# Mutating an antibody Fv against a DUF2693 domain-containing protein

The antibody covered a surface of strands and loops on its target, a DUF2693 domain-containing protein from Cytophagales. That surface offered an aromatic patch, a cluster of basic side chains and a loop rich in glycine and alanine. All structures and binding outcomes here were computed, and none was checked by experiment.

Target sequence: MKRQLFHLAHSLRATGLSMADALKRAWQTIKLKAQMLVTPTRFTYVKEDGSERTAIGYYGAAPVVEGGKAENLASLAIRYFDTEVNGWRSFRADRLVIG

Starting Fv: VH: QVQLVQSGAEVKKPGASVKVSCKASGYTFTDYYMNWVRQAPRQGLEWMGMINPKDGTTRYAQKFKDRVTMTRDTSTSTVYMELSSLRSEDTAVYYCARGLFRNVSKSIAYWGQGTLVTVSS VL: DIVMTQTPLSLSVTPGQPASISCRSSESYKGDDEVINIYWYLHKPGQPPQLLIYLDDMQFSGVPDRFSGSGSGTDFTLKISRVEAEDVGVYYCMQGSQLPFTFGGGTKVEIK

In silico complex, binder last:
Amino acid sequence: MKRQLFHLAHSLRATGLSMADALKRAWQTIKLKAQMLVTPTRFTYVKEDGSERTAIGYYGAAPVVEGGKAENLASLAIRYFDTEVNGWRSFRADRLVIG
Amino acid sequence: QVQLVQSGAEVKKPGASVKVSCKASGYTFTDYYMNWVRQAPRQGLEWMGMINPKDGTTRYAQKFKDRVTMTRDTSTSTVYMELSSLRSEDTAVYYCARGLFRNVSKSIAYWGQGTLVTVSS
Amino acid sequence: DIVMTQTPLSLSVTPGQPASISCRSSESYKGDDEVINIYWYLHKPGQPPQLLIYLDDMQFSGVPDRFSGSGSGTDFTLKISRVEAEDVGVYYCMQGSQLPFTFGGGTKVEIK
């Protein structure tokens, strides 16, 4: 948890956020991912074209591999399965609507 | 541990039908989609369709839509694939393959041992 | 149907050397948040296919760290940092984003 938090926060800081704002956003992103691992979760993000999407989805919930790597901790791109359209999509952590 | 055990090899004549079974164990059967994939000799892998064991709904590749039927029996945790009007080009190893993610239709992770179906005149 | 074009068709590698396998989809999805997601499989003789990489770059349970996936848009790559004898077999990519799921034609990996 703490390692993932700081890795994601550093990536978010590179987009121009203060460290405090980067940590807050990183925490909210990690909480969303954890919720999506266990149940379809509603969330909103801004697409590259500037429009908003509100989705209900699962995070790519697969067993964490022993001795392997399940996730790039620094990546801003987060893949999820959209249960309403029955398809894979992605959103960026720096474009997640929080608050 | 996830285990998918398929029925044994079959030899069929053109025009017949074949029904291959796939018995699942080691997980909650109704939580994961089951796919069928085949491989003809010297060919690649070809997806045939899938079934949601929870409610029995199916999606078939258009190529097989008129000849394939997929069913399941939740009391025995078994999925079936029946292919009718067999032709020699249907000679292949047929695999059942479970999805990776609970309640997600668009993944394939665990494969059965395969069932050789030979169609010869 | 999305066509998956896989290269090379075969690869002969000295043990301990890296290997790289490419997979290209004939199209991407429409929306900017819709993506083609790739799964990578190894099909060893006498065994069913085994999953190596899911969702482009996620390593499956029990798969050695020497296997990694990358890519985006229409171009995807599987890398083996140091090929070992047990890595021999035919590698397949699969797009798992649109039905019907479609596989690349396969890359046979052999030891020199």

Binder residues carry HC (heavy chain) or LC (light chain), and unprefixed residues belong to the target. Numbering is sequential along each chain.

In the starting model, CDR-H3 lay against target F81 and W88, CDR-L1 met Y45, K47 and R89, and CDR-L2 reached R79 and K69. Each step was compared with the working design, the best one up to that point.

## Step 1: HC V104->F and LC Q59->S

With HC V104->F and LC Q59->S, the modelled complex seemed far more loosely bound. HC V104 had rested against F81 and W88, while LC Q59 had hydrogen-bonded to the K69 backbone. The variant could not be placed reliably, so its contacts were unknown. Phenylalanine may have crowded the aromatic patch, or serine may have fallen short of K69. Neither was kept.

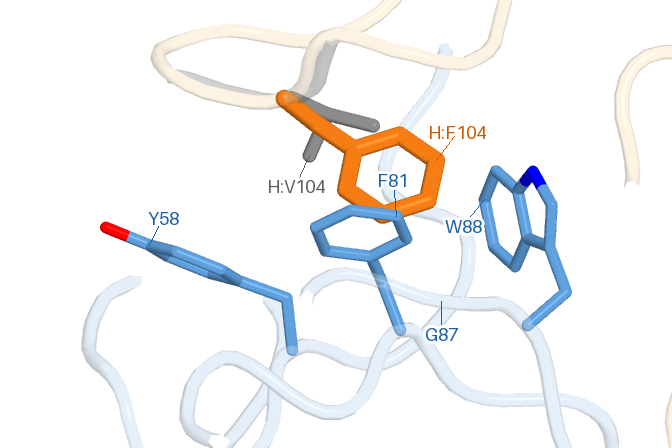
HC V104->F overlaid on the earlier pose near Y58, F81 and W88, with the old side chain gray, the new one orange and target residues blue. In every panel, a dashed line is a polar contact in that particular model; only those that persist from model to model count as bonds in the text.

## Step 2: HC L100->Y and LC L55->Y

The predicted effect of HC L100->Y and LC L55->Y was much weaker binding. HC L100 had only grazed A62 and P63, whereas LC L55 had leaned on W88 and made a backbone hydrogen bond to R79. No trustworthy pose emerged, perhaps because a bulky ring did not fit, and both leucines stayed.

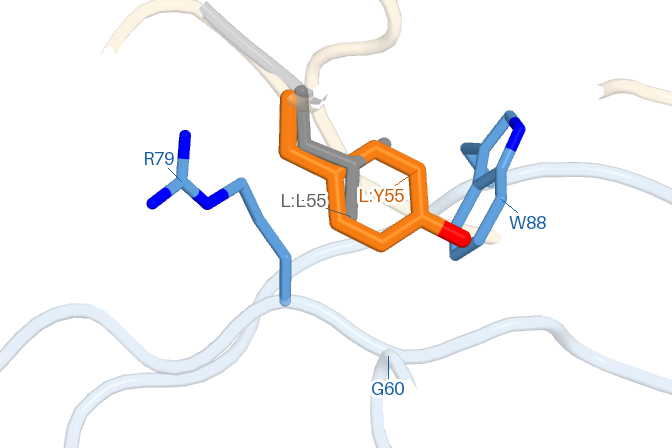
LC L55->Y overlaid on the earlier pose beside target G60, R79 and W88.

## Step 3: HC F101->L and LC N37->V

Taking on HC F101->L and LC N37->V left predicted binding about the same. HC L101 kept the phenylalanine's contact with W88 but gave up G60, A61 and A62. LC V37 touched W88, as the asparagine had. Preserving contact with the tryptophan may have been enough, but the pair was not adopted.

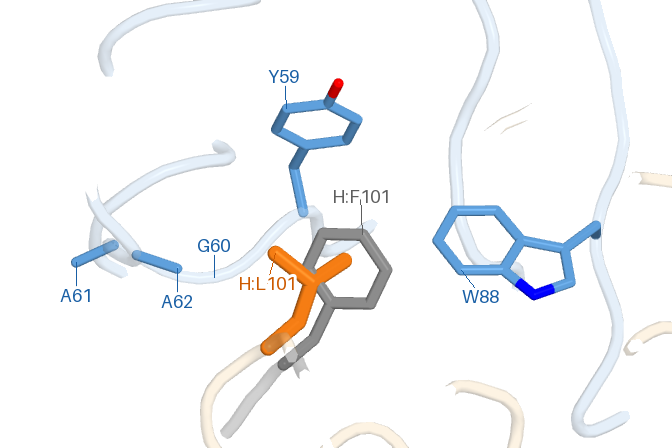
HC F101->L with target G60, A61, A62 and W88.

## Step 4: HC S105->R and LC D33->E

HC S105->R with LC D33->E was a predicted setback. LC E33 retained the aspartate's contacts with Y45, K47, R89 and S90 and added a salt bridge to K47, while LC D32 gained bonds to S90 and R95. However, HC R105 lost the serine's hydrogen bond to N86, HC F101 left G60 and A62, and HC N103 lost its bond to Y58. The CDR-H3 losses may have outweighed the gains, and the pair was dropped.

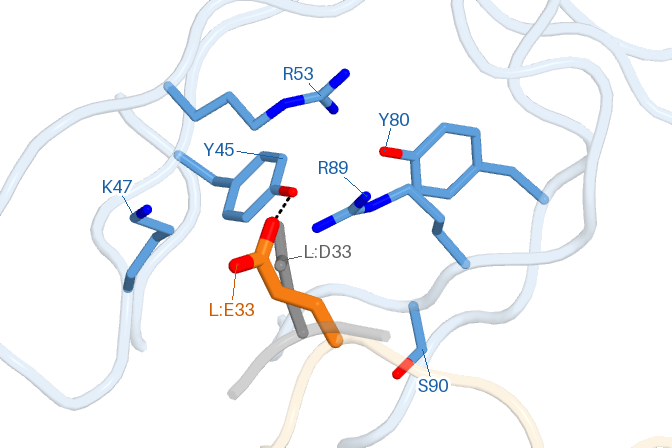
LC D33->E with target Y45, K47, R89 and S90.

## Step 5: HC V104->G and LC D33->T

Next came HC V104->G and LC D33->T, which badly hurt computed binding and were discarded. No dependable pose was found. Glycine removed the side chain that had met F81 and W88, and threonine removed the charge that had paired with R89, so either could have been responsible.

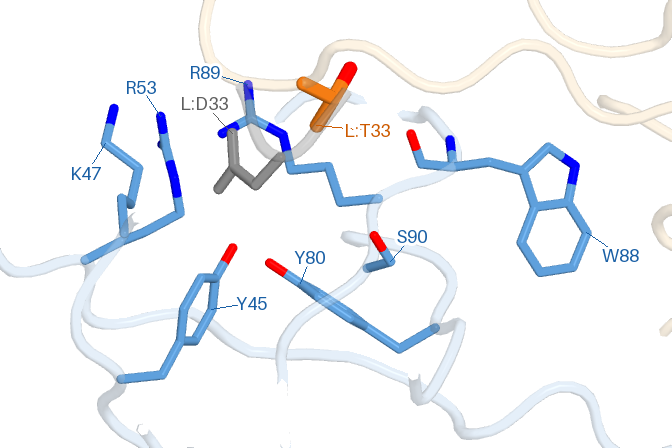
LC D33->T overlaid on the earlier pose near target Y45, K47 and R89.

## Step 6: HC S105->L and LC G96->Y

With HC S105->L and LC G96->Y, the modelled complex seemed more loosely bound. Leucine lacked the hydroxyl of HC S105, which had bonded to N86, and tyrosine added bulk where LC G96 had skimmed W88. The variant's placement was too uncertain to test either explanation, and the working design stood.

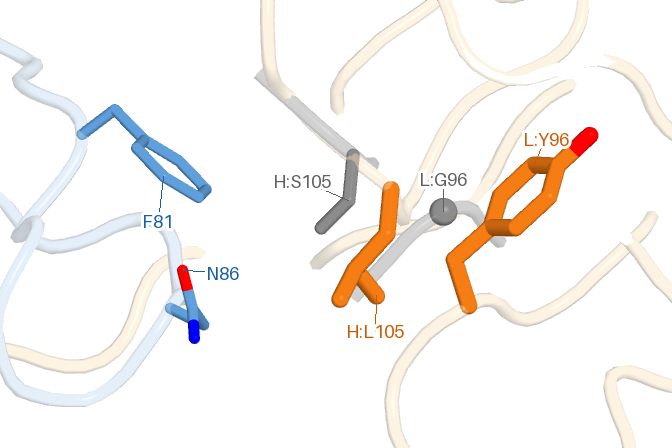
HC S105->L and LC G96->Y with target F81 and N86.

## Step 7: LC D33->Y and LC Y54->F

The expected effect of LC D33->Y and LC Y54->F was far weaker binding. LC D33 had sat against Y45, K47 and R89, while framework residue LC Y54 had only brushed P63. A large neutral ring plausibly suited the basic cluster poorly, though no reliable structure supported that reading. Both mutations were set aside.

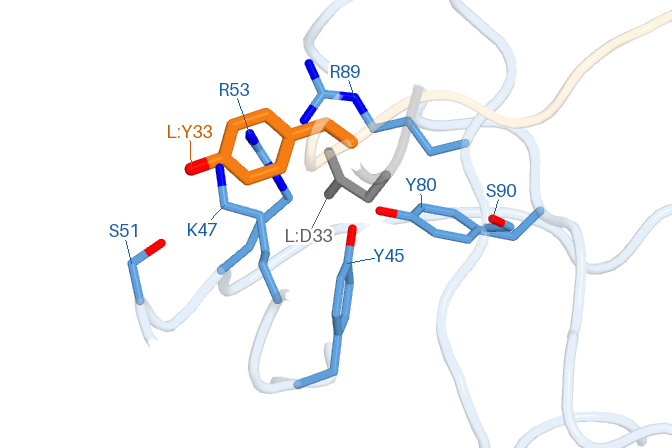
LC D33->Y overlaid on the earlier pose near target Y45, K47, R53 and R89.

## Step 8: HC K106->Q and LC N37->L

Giving the binder HC K106->Q and LC N37->L brought a large predicted loss of binding. HC K106 had lain along F81 and hydrogen-bonded with N86 and W88, and LC N37 had also touched W88. Both mutations thus altered the tryptophan's surroundings, but without a credible pose the cause remained open. Neither went forward.

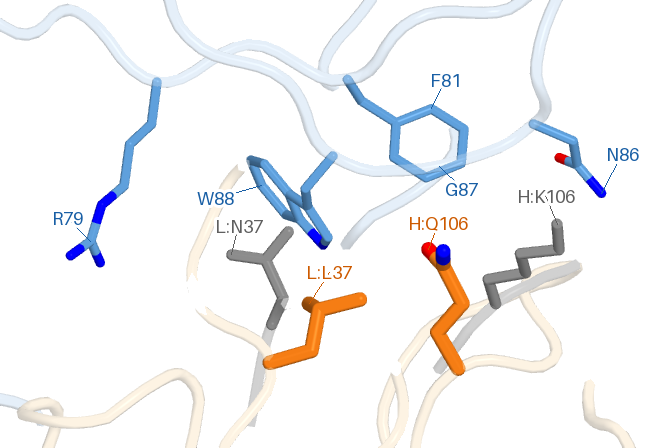
HC K106->Q and LC N37->L with target R79, F81, N86 and W88.

## Step 9: LC D33->S and LC S61->Y

LC D33->S with LC S61->Y was computed to be a setback and was not kept. Serine could not replace the aspartate's salt bridge to R89, and tyrosine enlarged a residue that had scarcely reached V65. The lost charge was a reasonable suspect, although the binding geometry was unresolved.

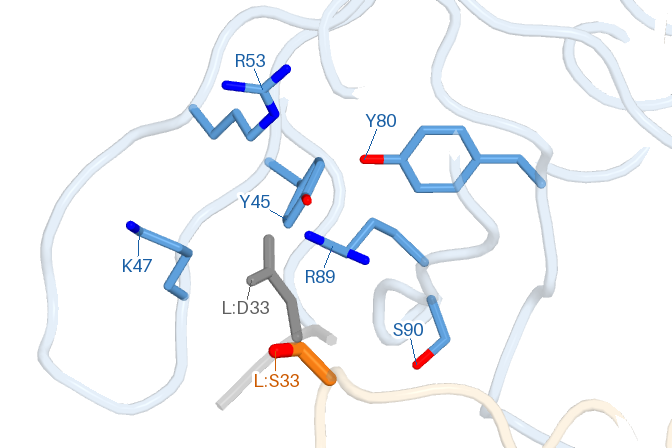
LC D33->S with target Y45, K47, R53 and R89.

## Step 10: HC K106->I and LC D32->H

This step brought HC K106->I and LC D32->H, which sharply hurt predicted binding. LC D32 had sat close to the like charges of E48 and D49, yet had also hydrogen-bonded to their backbones. Histidine may have disturbed those bonds, or branched isoleucine may have fitted poorly against F81. The variant had no convincing pose and was rejected.

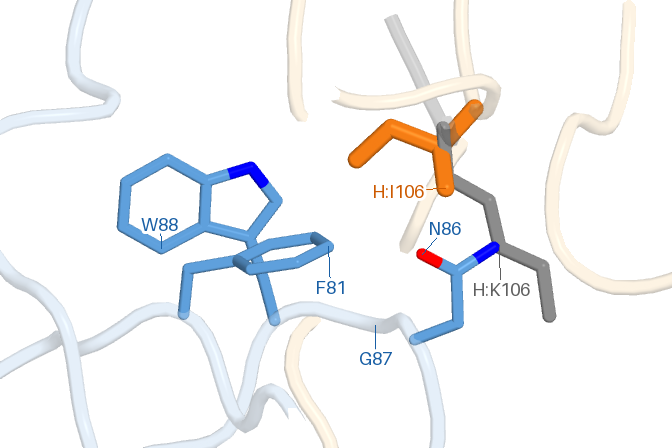
HC K106->I with target F81, N86, G87 and W88.

## Step 11: LC N37->A and LC Q59->L

With LC N37->A and LC Q59->L, the modelled complex seemed more tightly bound. LC A37 still touched W88, and LC L59 exchanged a hydrogen bond to the K69 backbone for packing against that lysine. Elsewhere, LC Y54 gained a hydrogen bond to the A62 backbone, and LC L55 reached G60.

The smaller alanine may have let the light chain settle closer, while leucine could suit the hydrocarbon stretch of a lysine. Their contributions could not be separated, and both entered the working design.

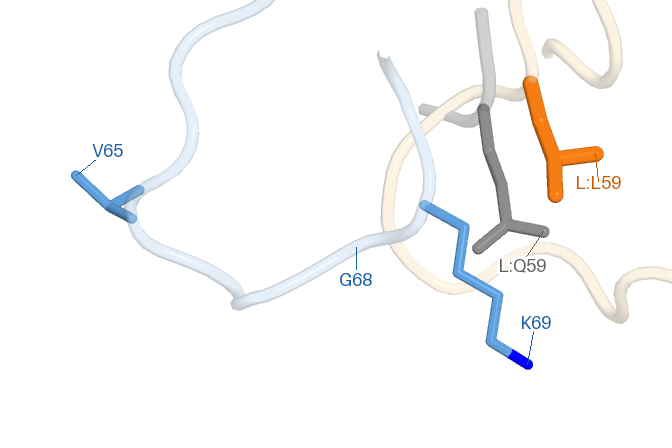
LC Q59->L with target V65, G68 and K69.

## Step 12: LC V35->D and LC L55->T

The predicted effect of LC V35->D and LC L55->T was much weaker binding. LC D35 formed a salt bridge with R79 but surrendered the valine's packing against W88 and R89. LC T55 held R79 and W88 but left G60. Contacts from HC L100 to A62, HC R102 to target V38 and LC E34 to R89 also went. An ion pair apparently could not repay these losses, and the mutations were dropped.

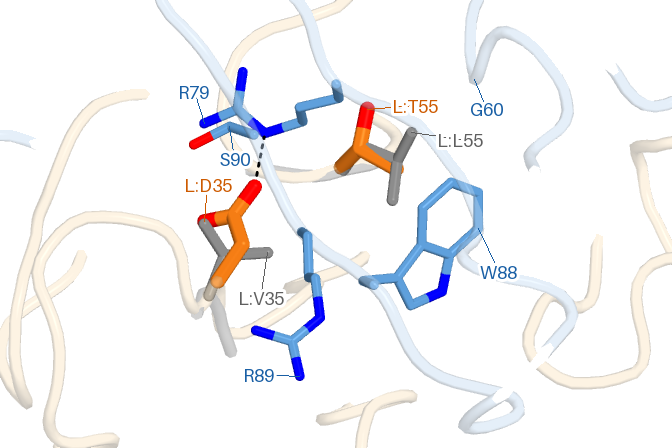
LC V35->D and LC L55->T with target G60, R79, W88 and R89.

## Step 13: LC Y54->V and LC G96->L

Taking on LC Y54->V and LC G96->L produced a computed loss of binding. LC V54 lost the tyrosine's hydrogen bond and packing with A62, and LC L96 merely grazed W88, as glycine had. LC M58 moved from E71 to E66, and LC L59 left K69, suggesting a poorer hold on the target loop. The working design was unchanged.

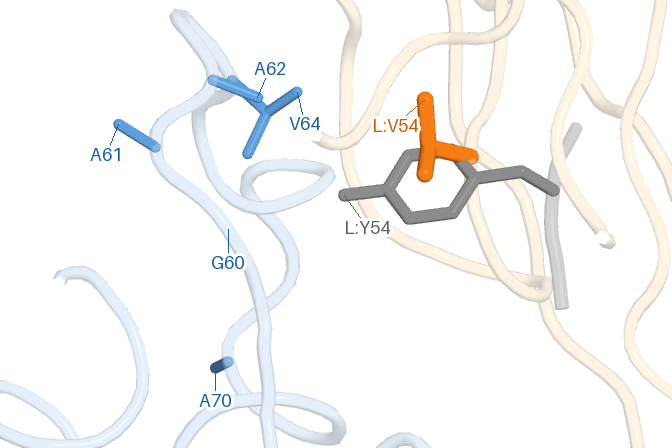
LC Y54->V with target G60, A61, A62 and V64.

## Step 14: LC Y54->F and LC L55->I

LC Y54->F with LC L55->I was a major predicted setback. Lacking the hydroxyl, LC F54 no longer held A62. LC I55 packed against G60, R79 and W88 but lost the backbone hydrogen bond to R79. HC L100 and HC V104 also slipped from A62 and Y58, respectively. Even conservative mutations seemed able to upset this geometry, and neither was retained.

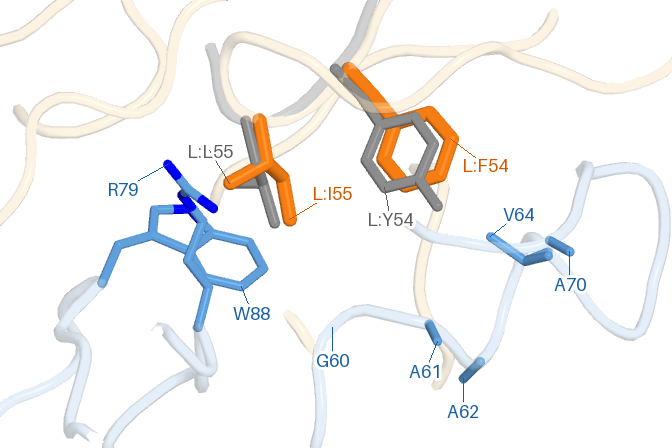
LC L55->I and LC Y54->F with target G60, A62, R79 and W88.

## Step 15: LC D33->S and LC L59->W

Then came LC D33->S and LC L59->W, which greatly hurt modelled binding. LC S33 kept packing with Y45 and the backbone bond to S90, but lost the Y45 hydrogen bond, the K47 contact and salt bridges to R53 and R89. LC W59 covered G68 as well as K69, while LC D32 lost its bond to D49 and LC M58 left E71. The missing charge was again a plausible cause, and the pair was discarded.

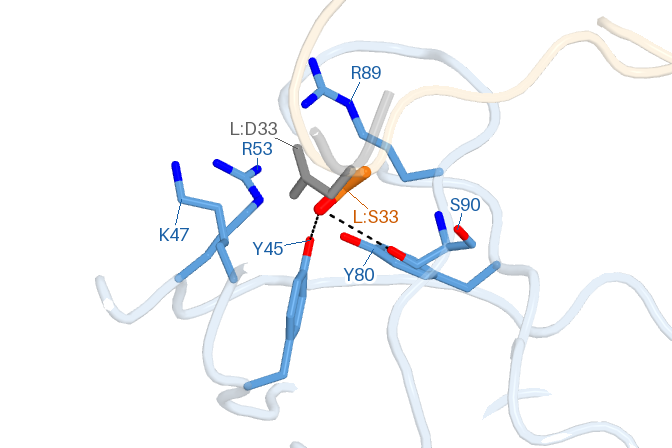
LC D33->S with target Y45, R53, R89 and S90.

## Step 16: LC G31->D and LC I38->V

With LC G31->D and LC I38->V, the modelled complex seemed more tightly bound. LC G31 had made no lasting contact, but the aspartate formed salt bridges with R53 and R89. LC E34 gave up its own bridge to R89, and HC K106 gained packing against N86.

LC position 38 made no stable target contact before or after. The new charge was therefore the more obvious explanation, though an indirect effect of the valine remained possible. Both mutations joined the working design.

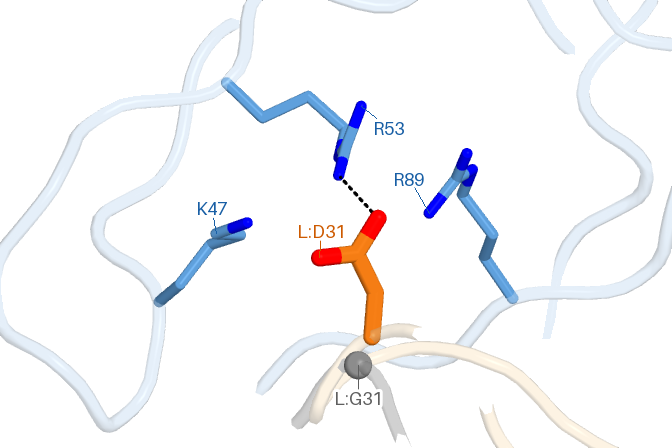
LC G31->D with target K47, R53 and R89.

## Step 17: HC N103->H and HC S105->P

After HC N103->H and HC S105->P, expected binding was neither clearly stronger nor weaker. HC H103 stayed against Y58 without the asparagine's hydrogen bond. HC P105 packed against F81, which the serine had only brushed, while HC F101 lost A62. Gains and losses may have cancelled, and the pair was not adopted.

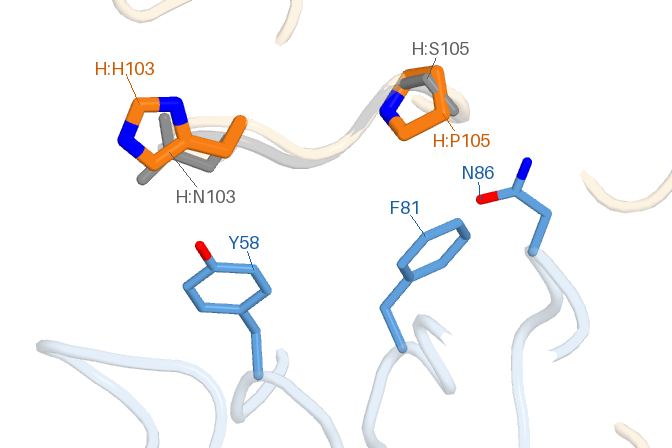
HC N103->H and HC S105->P with target Y58, F81 and N86.

## Step 18: HC N103->Y and HC K106->H

Giving the binder HC N103->Y and HC K106->H made essentially no difference to predicted binding. HC Y103 lost the hydrogen bond to Y58 but packed against both Y58 and target V38, whose backbone HC R102 released. HC H106 preserved the lysine's contacts and added packing with W88. Packing apparently offset the lost bonds, and the working design stood.

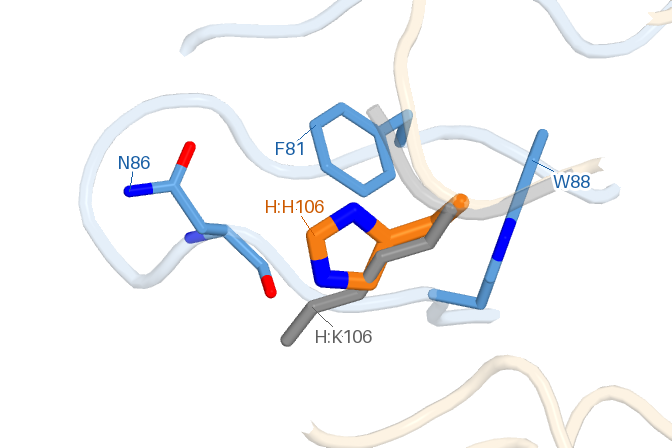
HC K106->H with target F81, N86 and W88.

## The resulting design

The best design carried LC G31->D, LC N37->A, LC I38->V and LC Q59->L. It was predicted to bind far better than the starting Fv, with moderate confidence in the modelled interface.

Final Fv: VH: QVQLVQSGAEVKKPGASVKVSCKASGYTFTDYYMNWVRQAPRQGLEWMGMINPKDGTTRYAQKFKDRVTMTRDTSTSTVYMELSSLRSEDTAVYYCARGLFRNVSKSIAYWGQGTLVTVSS VL: DIVMTQTPLSLSVTPGQPASISCRSSESYKDDDEVIAVYWYLHKPGQPPQLLIYLDDMLFSGVPDRFSGSGSGTDFTLKISRVEAEDVGVYYCMQGSQLPFTFGGGTKVEIK

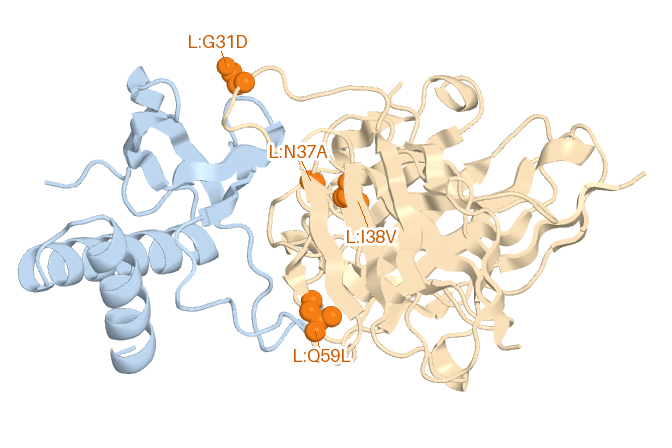
The whole final complex, with the target pale blue, the binder pale orange and side chains that differ from the start as orange spheres.

## What this target wants from a binder

The predictions favored acidic CDR-L1 side chains facing R53 and R89, particularly aspartate at LC 31 and LC 33. Every pair that replaced LC D33 fared worse, even the one with glutamate, although its partner may have been at fault.

Around F81 and W88, they favored compact nonpolar residues: HC V104, LC V35, LC A37 and LC L55. HC F101 and HC K106 completed that patch, with HC N103 against Y58. Pairs containing leucine at HC 101, histidine or tyrosine at HC 103, or histidine at HC 106 were tolerated.

Along the target loop, they favored tyrosine at LC 54 for its hydrogen bond to A62, and leucine at LC 59 against K69. In the final model, HC Y32, HC R98 and HC Y110 also held E66 through polar contacts.

The predictions argued against neutralizing LC 33, charging LC 35, greatly resizing HC 104, replacing LC Y54 or LC L55, and placing glutamine or isoleucine at HC 106. Because mutations always came in pairs, each of these preferences remained an inference.